Engineer: The target is 3-hydroxyacyl-[acyl-carrier-protein] dehydratase from Dyadobacter.

Target sequence: MNTLLNHLYSIENLAGTDTSLTASIRLNADHAVYLGHFPGNPITPGVVQMDFVKEALQQQLGRKLRMKSMKTCKFLQIVNPTETPVLNLEINFNDGEFLEVSAAGVYGETVYFKMQSSYV

Starting binder: DDDKMIIELLVPKEQAEKFVAYLKKQIAKLLPDLGPEDVKVSASSDSADPEDPIIAEEDGLFVVVEFDKKKLTPANIDQIFSGKALHLFNFYQ

Folding the sequences together gives this model.
Amino acid sequence: MNTLLNHLYSIENLAGTDTSLTASIRLNADHAVYLGHFPGNPITPGVVQMDFVKEALQQQLGRKLRMKSMKTCKFLQIVNPTETPVLNLEINFNDGEFLEVSAAGVYGETVYFKMQSSYV
Amino acid sequence: DDDKMIIELLVPKEQAEKFVAYLKKQIAKLLPDLGPEDVKVSASSDSADPEDPIIAEEDGLFVVVEFDKKKLTPANIDQIFSGKALHLFNFYQ
């Protein structure tokens, strides 16, 4: 059971094709994780950002996914939920033997993270 | 190259050494079955991803974590991408 989706963040405006997906991630700045991470300086953990991608794909595809492997993941800018309450996902994927994914979290002209991964 | 899993963070240059030390400690705690040849943590002005060559600005460095994929078990993957790794790949305060 995922304790992050609909607690720490929600997914809005999900739209996609057989090979692409966009969505908006709305962050919950009042979530208790931000009190411990870090007092007075809320920072969205990298694992939470990876979860955005998996959960958006699960909604688009209508099935459960598990990370098989990751080629790269780059965290380029802090995601502070009070400064960036919404983060947009831009995802390209190929649903073959494994689900191959190239994803980015962006807002405006800023790229916050980029990720290349595969799922089963 | 295709045998590596690369996770990296662009951090202020003055924080990079501290962050490298932090990540080494946390990875060893999370994945005690990995030895020194199985995971490398370093700092670089360049992204380690040759297909997306990003160069850090003057005031930044990439803190790069490279795992040898051949040494990662399915259990390791599950731990890295679970709530147990909540503090692992974060900008350090």
């Amino acid at each position: 059971m995922n304790t992050l989706l609909n607690h720490l963040y929600s997914i809005e405006n999900l739209a996609g094709t057989d090979t692409s997906l966009t969505a908006s991630i709305r962050l919950n700045a009042d979530h208790a994780v931000y009190l411990g991470h870090f007092p007075g300086n809320p920072i969205t953990p990298g694992v939470v950002q990876m979860d955005f991608v998996k959960e958006a794909l699960q909604q688009q595809l209508g099935r459960k996914l598990r990370m098989k492997s990751m080629k790269t993941c780059k965290f380029l800018q802090i995601v502070n939920p009070t400064e960036t309450p919404v983060l947009n996902l831009e995802i390209n994927f190929n649903d073959g033997e494994f689900l191959e994914v190239s994803a980015a979290g962006v807002y405006g002209e800023t790229v916050y993270f980029k990720m290349q991964s595969s799922y089963v | 190259d295709d045998d590596k899993m690369i996770i990296e963070l662009l951090v202020p240059k003055e924080q990079a050494e501290k962050f490298v030390a932090y990540l080494k400690k946390q990875i060893a705690k999370l994945l005690p079955d990995l030895g020194p040849e199985d995971v490398k943590v370093s700092a670089s002005s360049d992204s380690a991803d040759p297909e997306d060559p990003i160069i850090a600005e003057e005031d930044g460095l990439f803190v790069v974590v490279e795992f040898d994929k051949k040494k990662l078990t399915p259990a390791n993957i599950d731990q890295i991408f679970s709530g147990k790794a909540l503090h692992l790949f974060n900008f350090y305060q």

Analyst: Every structure and binding outcome here is computed, not measured.

Engineer: The first variant is p.Met5Val/p.Glu8Tyr/p.Phe89His. On the binder's first strand, Met5 touches target Met70, and Glu8 lies against target Lys74, pairing backbones with Cys73 and Phe75. Binder loop residue Phe89 meets target Gly46 and Phe75. Tighter, looser or the same?

Analyst: Much looser, by prediction. The strand contacts largely survive, but His89 disengages and the binder shifts. Polar histidine may suit the surface at target Phe75 poorly. The starting design remains the template, the one we build on.

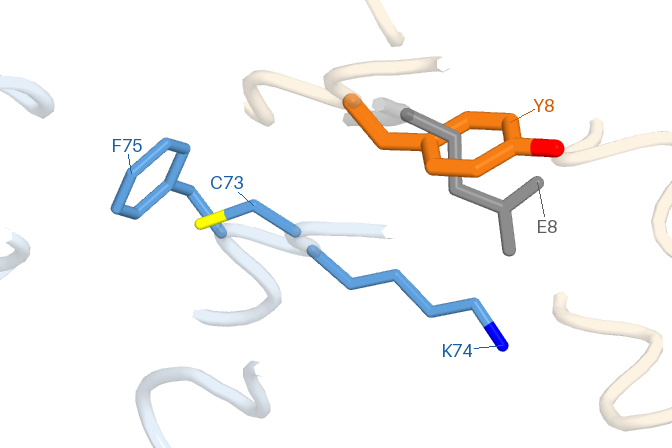
p.Glu8Tyr beside target Cys73, Lys74 and Phe75, with the old side chain gray, the new orange and the target blue. Throughout, dashed lines are the polar contacts of just the one model drawn; the description keeps to bonds found in a majority of the models.

Engineer: In p.Leu10Ile/p.Lys69Phe/p.Leu86Ile, strand residue Leu10 meets target Phe75 and Leu76, while loop residues Lys69 and Leu86 respectively graze target Met70 and Lys71 and touch Pro45. What would you expect?

Analyst: Probably weaker binding. Ile10 keeps its partners, Phe69 reaches target Ser69, and Ile86 adds target Val33, Val47 and Val48. These contacts don't explain the decline.

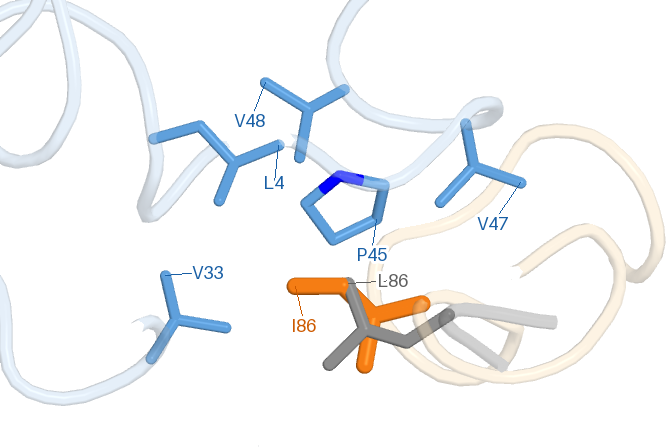
p.Leu86Ile among target Val33, Pro45, Val47 and Val48.

Engineer: Does p.Asp52Val/p.Phe81Trp/p.Leu86Lys help or harm? Loop residue Asp52 forms salt bridges with target Lys74 and Lys114, helix residue Phe81 contacts target Met50, Met67 and Met70, and Leu86 touches target Pro45.

Analyst: It harms predicted binding greatly, and no reliable placement emerges. Lost charge pairing, a bulkier ring and a charge beside nonpolar residues could each contribute.

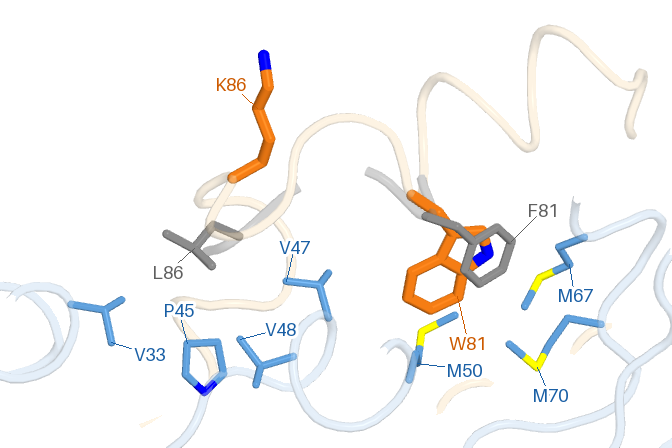
p.Phe81Trp/p.Leu86Lys with target Pro45, Met50, Met67 and Met70.

Engineer: Take p.Ile6Glu/p.Ile54Pro/p.Leu86Tyr. Ile6 pairs backbones with target Lys71 and Cys73, loop residue Ile54 touches target Lys74 and Leu76, and Leu86 meets target Pro45. Is the binder less effective?

Analyst: Yes, far less in the model. Glu6 keeps the pairing and Tyr86 adds target Val33, but Pro54 loses contact and binder Glu51 loses its salt bridge to target Lys71. Proline may distort that loop.

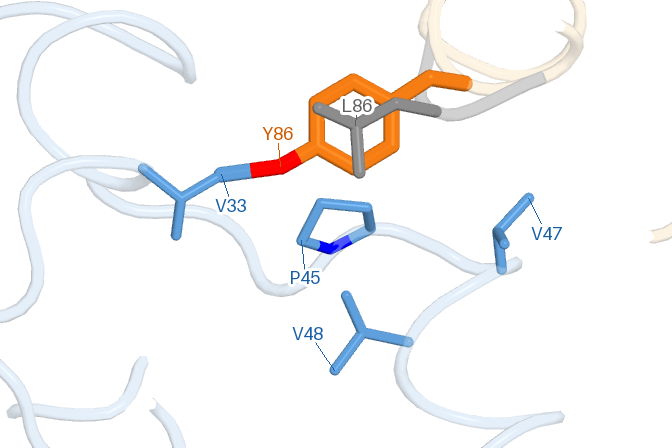
p.Leu86Tyr near target Val33, Pro45, Val47 and Val48.

Engineer: Your verdict on p.Ile6Leu/p.Phe91Leu? Ile6 bonds to the backbone of target Lys71 and Cys73, and Phe91, in the tail, touches target Ile43, Phe75, Gln77 and Ile78.

Analyst: Predicted tighter, so this becomes the template. Leu6 adds target Thr72, Leu91 trades target Ile43 for Leu76, and binder Tyr92 reaches target Phe38. The smaller Leu91 may let the tail settle better, though either replacement could be responsible.

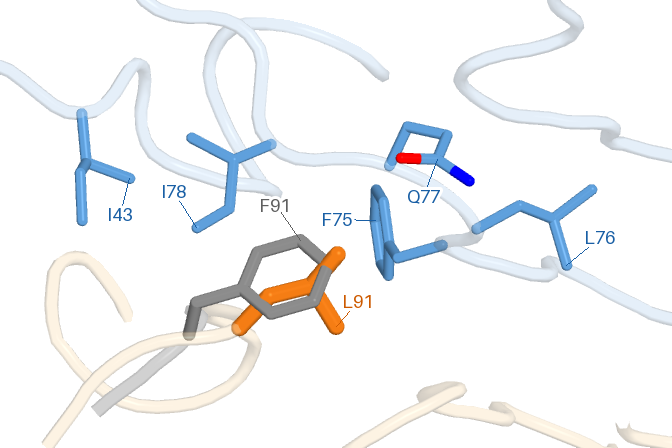
p.Phe91Leu with target Ile43, Phe75, Leu76, Gln77 and Ile78.

Engineer: What should p.Ile7Met/p.Glu8Tyr/p.Ile77Val do? Strand residue Ile7 touches target Met70 and Phe75, Glu8 pairs with target Cys73 and Phe75, and helix residue Ile77 contacts target Met67.

Analyst: Probably weaken binding greatly. Tyr8 adds target Thr72 and Lys74, but Met7 loses Phe75 and Val77 only skims Met67. Thinner hydrophobic packing and the missing negative charge are plausible causes.

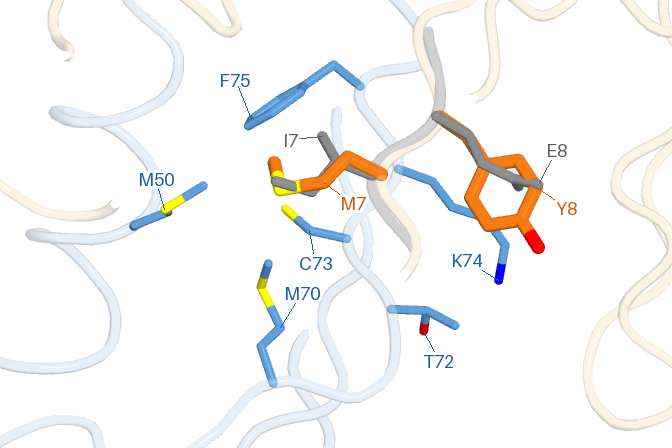
p.Ile7Met/p.Glu8Tyr with target Met70, Thr72, Lys74 and Phe75.

Engineer: Does p.Glu8Trp/p.Ile54Asn help or harm? Glu8 pairs with the target strand, and Ile54 touches target Lys74 and Leu76.

Analyst: The prediction is severe harm. Trp8 keeps the pairing and meets target Lys74, while Asn54 abandons its partners to hydrogen-bond with the backbone of target Glu109. A polar side chain probably covers target Leu76 poorly.

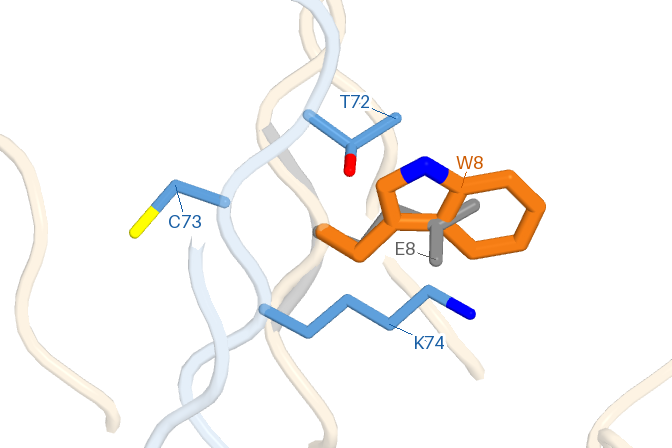
p.Glu8Trp beside target Thr72, Cys73 and Lys74.

Engineer: In p.Leu10Phe/p.Glu51Gly, Leu10 meets target Phe75 and Leu76, and loop residue Glu51 has a salt bridge to target Lys71. Does binding become less effective?

Analyst: Yes, the model rates it far lower. Phe10 keeps its partners, but Gly51 holds nothing. The missing charge pair and a floppier loop may be the cost.

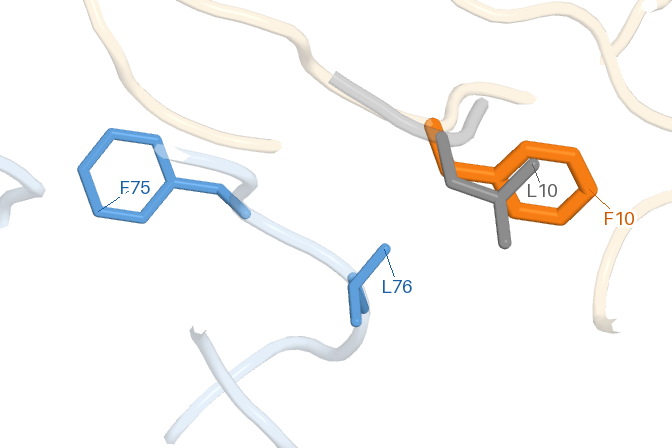
p.Leu10Phe beside target Phe75 and Leu76.

Engineer: Tighter or looser with p.Glu8Tyr/p.Leu86Ala? Glu8 bonds to the target strand, and Leu86 now touches target Val33 and Pro45.

Analyst: Predicted much looser. Tyr8 again meets target Thr72 and Lys74, apparently displacing binder Asp49 from Thr72. Ala86 reaches only target Val47 and may be too small for that patch.

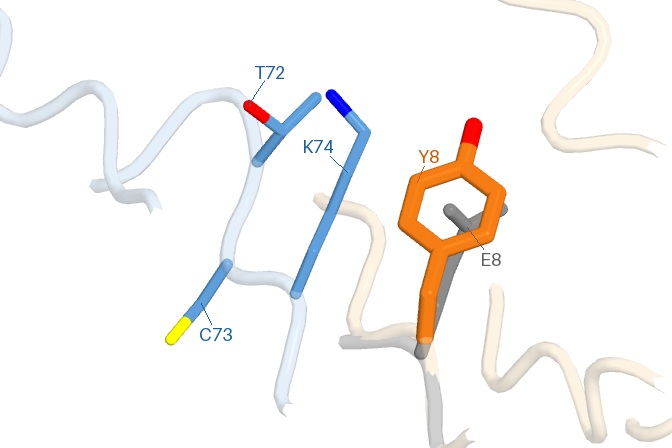
p.Glu8Tyr against target Thr72, Cys73 and Lys74.

Engineer: What do you expect from p.Ile7Leu/p.Glu8Asp? Ile7 contacts target Met70 and Phe75, and Glu8 pairs backbones with target Cys73 and Phe75.

Analyst: Probably much weaker binding. Asp8 keeps the pairing and touches target Lys74, but Leu7 loses Phe75, and binder Phe89 and Asn90 lose their hydrogen bonds to target Gly46. With charge preserved, side-chain shape seems to matter here.

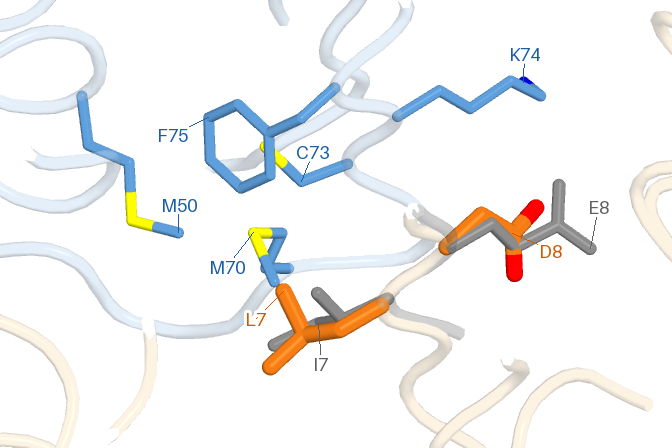
p.Ile7Leu/p.Glu8Asp with target Met70, Cys73, Lys74 and Phe75.

Engineer: Is p.Asp1Ile/p.Glu8Leu/p.Leu86Tyr a help or a harm? Terminal Asp1 is free, Glu8 pairs with the target strand, and Leu86 touches target Val33 and Pro45.

Analyst: A large predicted harm. Ile1 stays free, Leu8 meets target Lys74 and Tyr86 adds target His37, while binder Asp49 leaves target Thr72. Removing acids may weaken attraction to this lysine-rich face.

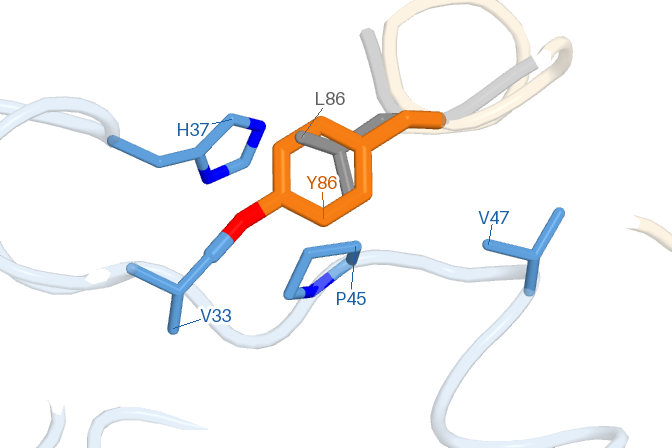
p.Leu86Tyr among target Val33, His37, Pro45 and Val47.

Engineer: Does p.Ile7Val/p.Asp52Tyr make the binder less effective? Ile7 touches target Met70 and Phe75, and Asp52 pairs its charge with target Lys74 and Lys114.

Analyst: Yes, far less by prediction. The shorter Val7 loses target Met70. Tyr52 rests against target Lys114, but that probably cannot make up for the salt bridges.

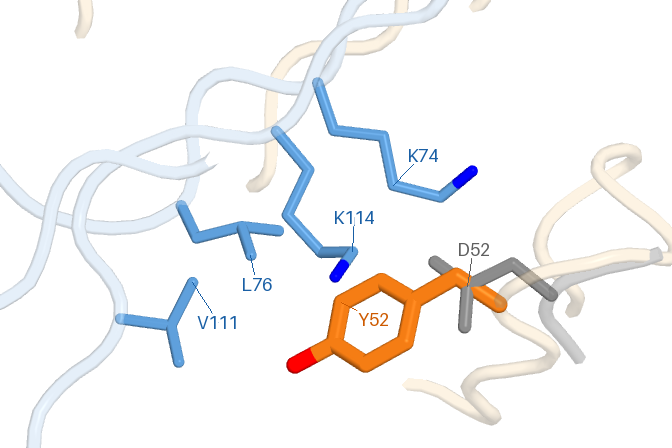
p.Asp52Tyr near target Lys74, Leu76, Val111 and Lys114.

Engineer: Give a verdict on p.Met5Phe/p.Phe62Tyr/p.His87Ser. Met5 touches target Met70, third-strand Phe62 touches target Leu76, and loop residue His87 contacts and hydrogen-bonds to target His37.

Analyst: Much looser in the model. Phe5 adds target Lys71, but Tyr62 only grazes Leu76, Ser87 lets go, and the hydrogen bonds to target Gly46 vanish. His87 may help position the tail.

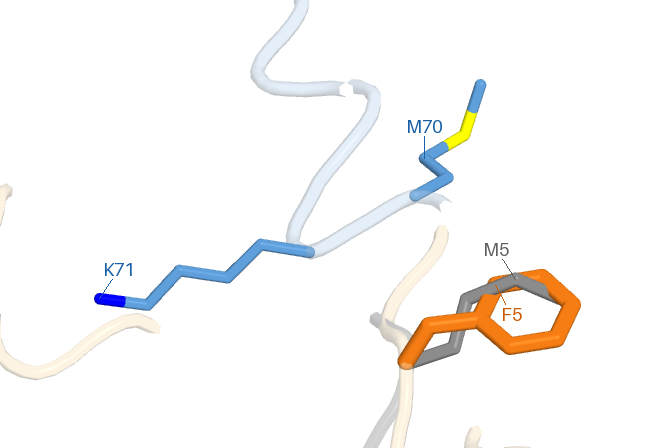
p.Met5Phe beside target Met70 and Lys71.

Engineer: What would p.Leu9Ile/p.Leu91Phe do? Strand residue Leu9 brushes target Phe75, and Leu91 contacts target Phe75, Leu76, Gln77 and Ile78.

Analyst: Probably weaken binding. Ile9 sits more firmly on target Phe75, but the restored Phe91 keeps only Ile78, and binder Phe89 loses its Gly46 bond. That supports leucine at binder position 91 without isolating its effect.

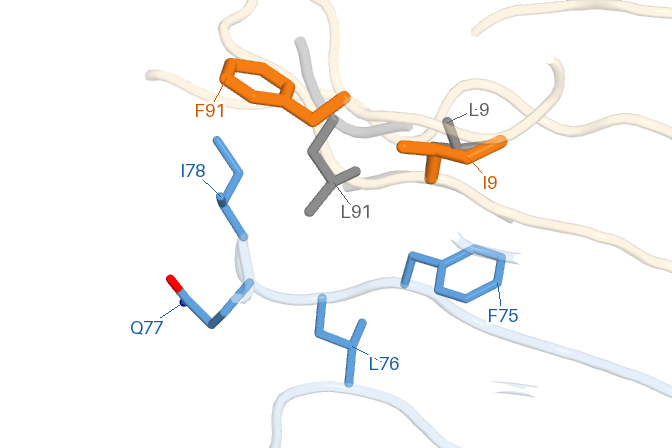
p.Leu9Ile/p.Leu91Phe with target Phe75, Leu76, Gln77 and Ile78.

Engineer: Does p.Asp1Glu/p.Lys69Ile/p.His87Thr help or harm? Asp1 is free, Lys69 skims target Ser69, Met70 and Lys71, and His87 holds target His37.

Analyst: It is predicted to harm greatly. None of the new residues keeps a lasting contact, and binder Phe89 again loses its bond to target Gly46. Threonine, like serine, may be too short to reach target His37.

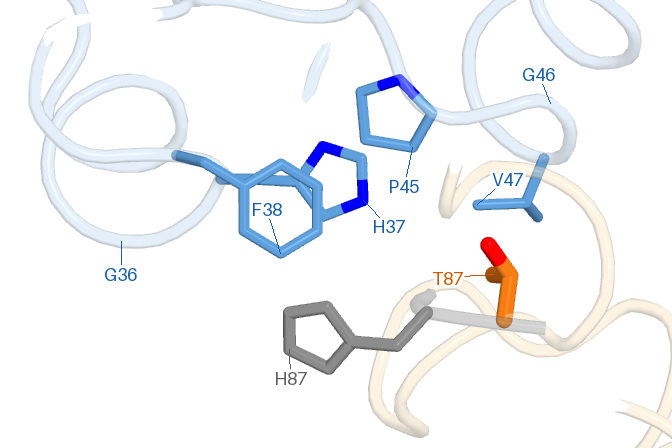
p.His87Thr near target His37, Phe38, Pro45 and Gly46.

Engineer: In p.Asp52Gly/p.Asn90Pro, Asp52 bridges to target Lys74 and Lys114, and tail residue Asn90 hydrogen-bonds to target His37 and Gly46. Less effective?

Analyst: Yes, according to the model. Gly52 disengages, and Pro90 touches target His37 and Phe38 without those hydrogen bonds. Binder Ser47 and Ala48 now bond to target Lys74, and binder Asp49 to target Lys114, perhaps softening the loss.

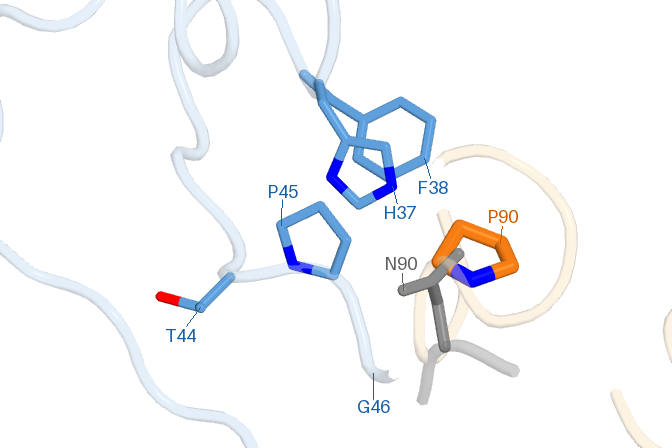
p.Asn90Pro among target His37, Phe38, Pro45 and Gly46.

Engineer: Tighter, looser or unchanged with p.Glu51Gln/p.Phe89Met? Glu51 pairs with target Lys71, while Phe89 touches target Phe75 and bonds to the Gly46 backbone.

Analyst: Predicted far looser. Gln51 reduces the salt bridge to a hydrogen bond. Met89 lies against target Gly46 and Val47, losing Phe75 and the backbone bond. Both the charge and the ring may matter.

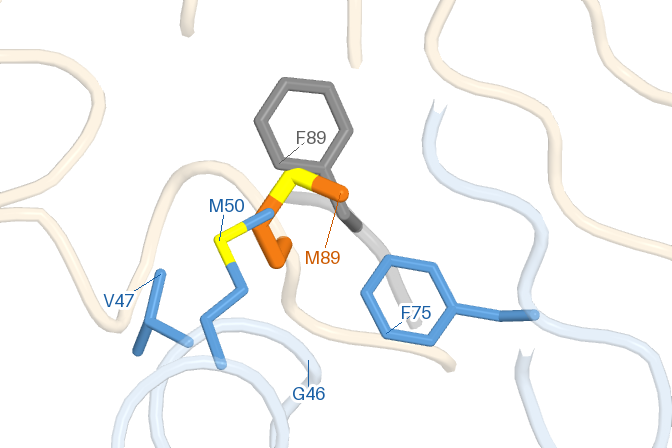
p.Phe89Met with target Gly46, Val47, Met50 and Phe75.

Engineer: What do you expect of p.Ile54Met/p.Phe81Leu/p.Gly83Glu? Ile54 touches target Lys74 and Leu76, Phe81 contacts target Met50, Met67 and Met70, and loop residue Gly83 is free.

Analyst: Probably stronger binding, making this the template. Met54 keeps target Leu76, Leu81 keeps target Met50 and Met67, and Glu83 grazes target Asn2. Binder Asp52 gains a backbone hydrogen bond to target Lys74. Leucine may fit the methionines more comfortably, but no replacement can be credited alone.

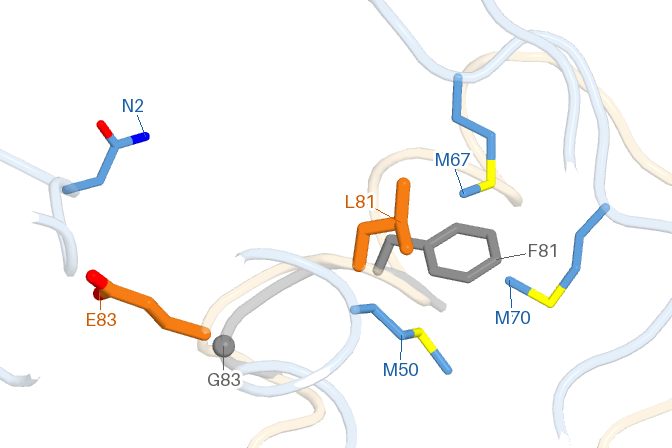
p.Phe81Leu/p.Gly83Glu with target Asn2, Met50, Met67 and Met70.

Engineer: Does p.Leu10Tyr/p.His87Val help or harm? Leu10 meets target Phe75 and Leu76, and His87 touches target His37.

Analyst: It harms predicted binding severely. Tyr10 keeps its partners, but Val87 loses target His37. The binder shifts, pulling its Ile7 off target Phe75 and its Ile77 off target Met67. Losing the histidine may again unsettle the fit.

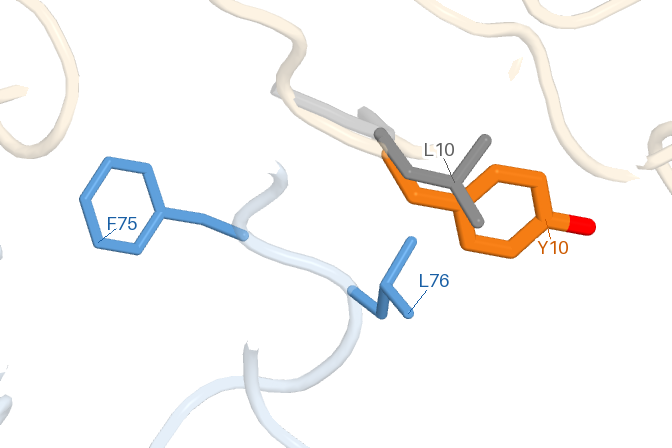
p.Leu10Tyr beside target Phe75 and Leu76.

Engineer: Which design comes out best?

Analyst: The one carrying p.Ile6Leu/p.Ile54Met/p.Phe81Leu/p.Gly83Glu/p.Phe91Leu. Its predicted binding is far better than the start's, with a confidently modelled interface.

Final binder: DDDKMLIELLVPKEQAEKFVAYLKKQIAKLLPDLGPEDVKVSASSDSADPEDPMIAEEDGLFVVVEFDKKKLTPANIDQILSEKALHLFNLYQ

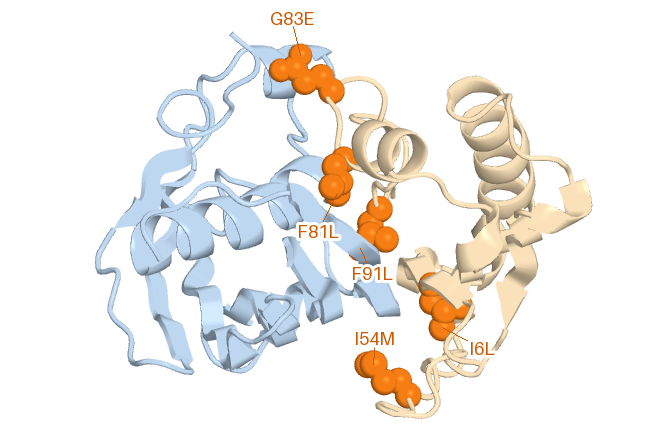
The final complex, with the target pale blue, the binder pale orange and the replaced side chains as orange spheres.

Engineer: What does this target want from a binder?

Analyst: The predictions favor a strand whose positions 6, 8 and 10 pair backbones with target Lys71, Cys73 and Phe75, with binder Ile7 spanning target Met70 and Phe75. They favor acids at binder positions 49, 51 and 52 facing target Lys71, Lys74 and Lys114, and nonpolar side chains at 54 against target Leu76 and at 77 and 81 against the target methionines. Toward the binder's tail, they favor Leu86 on target Pro45, His87 on target His37, Phe89 and Asn90 bonded to target Gly46, and Leu91 along target Phe75 to Ile78.

They disfavor removing the loop's acids, putting polar residues on nonpolar patches, and replacing binder Ile7, Glu8, Leu10, Leu86, His87 or Phe89, even where new contacts appear. Because replacements always come in groups, each single-position preference remains an inference.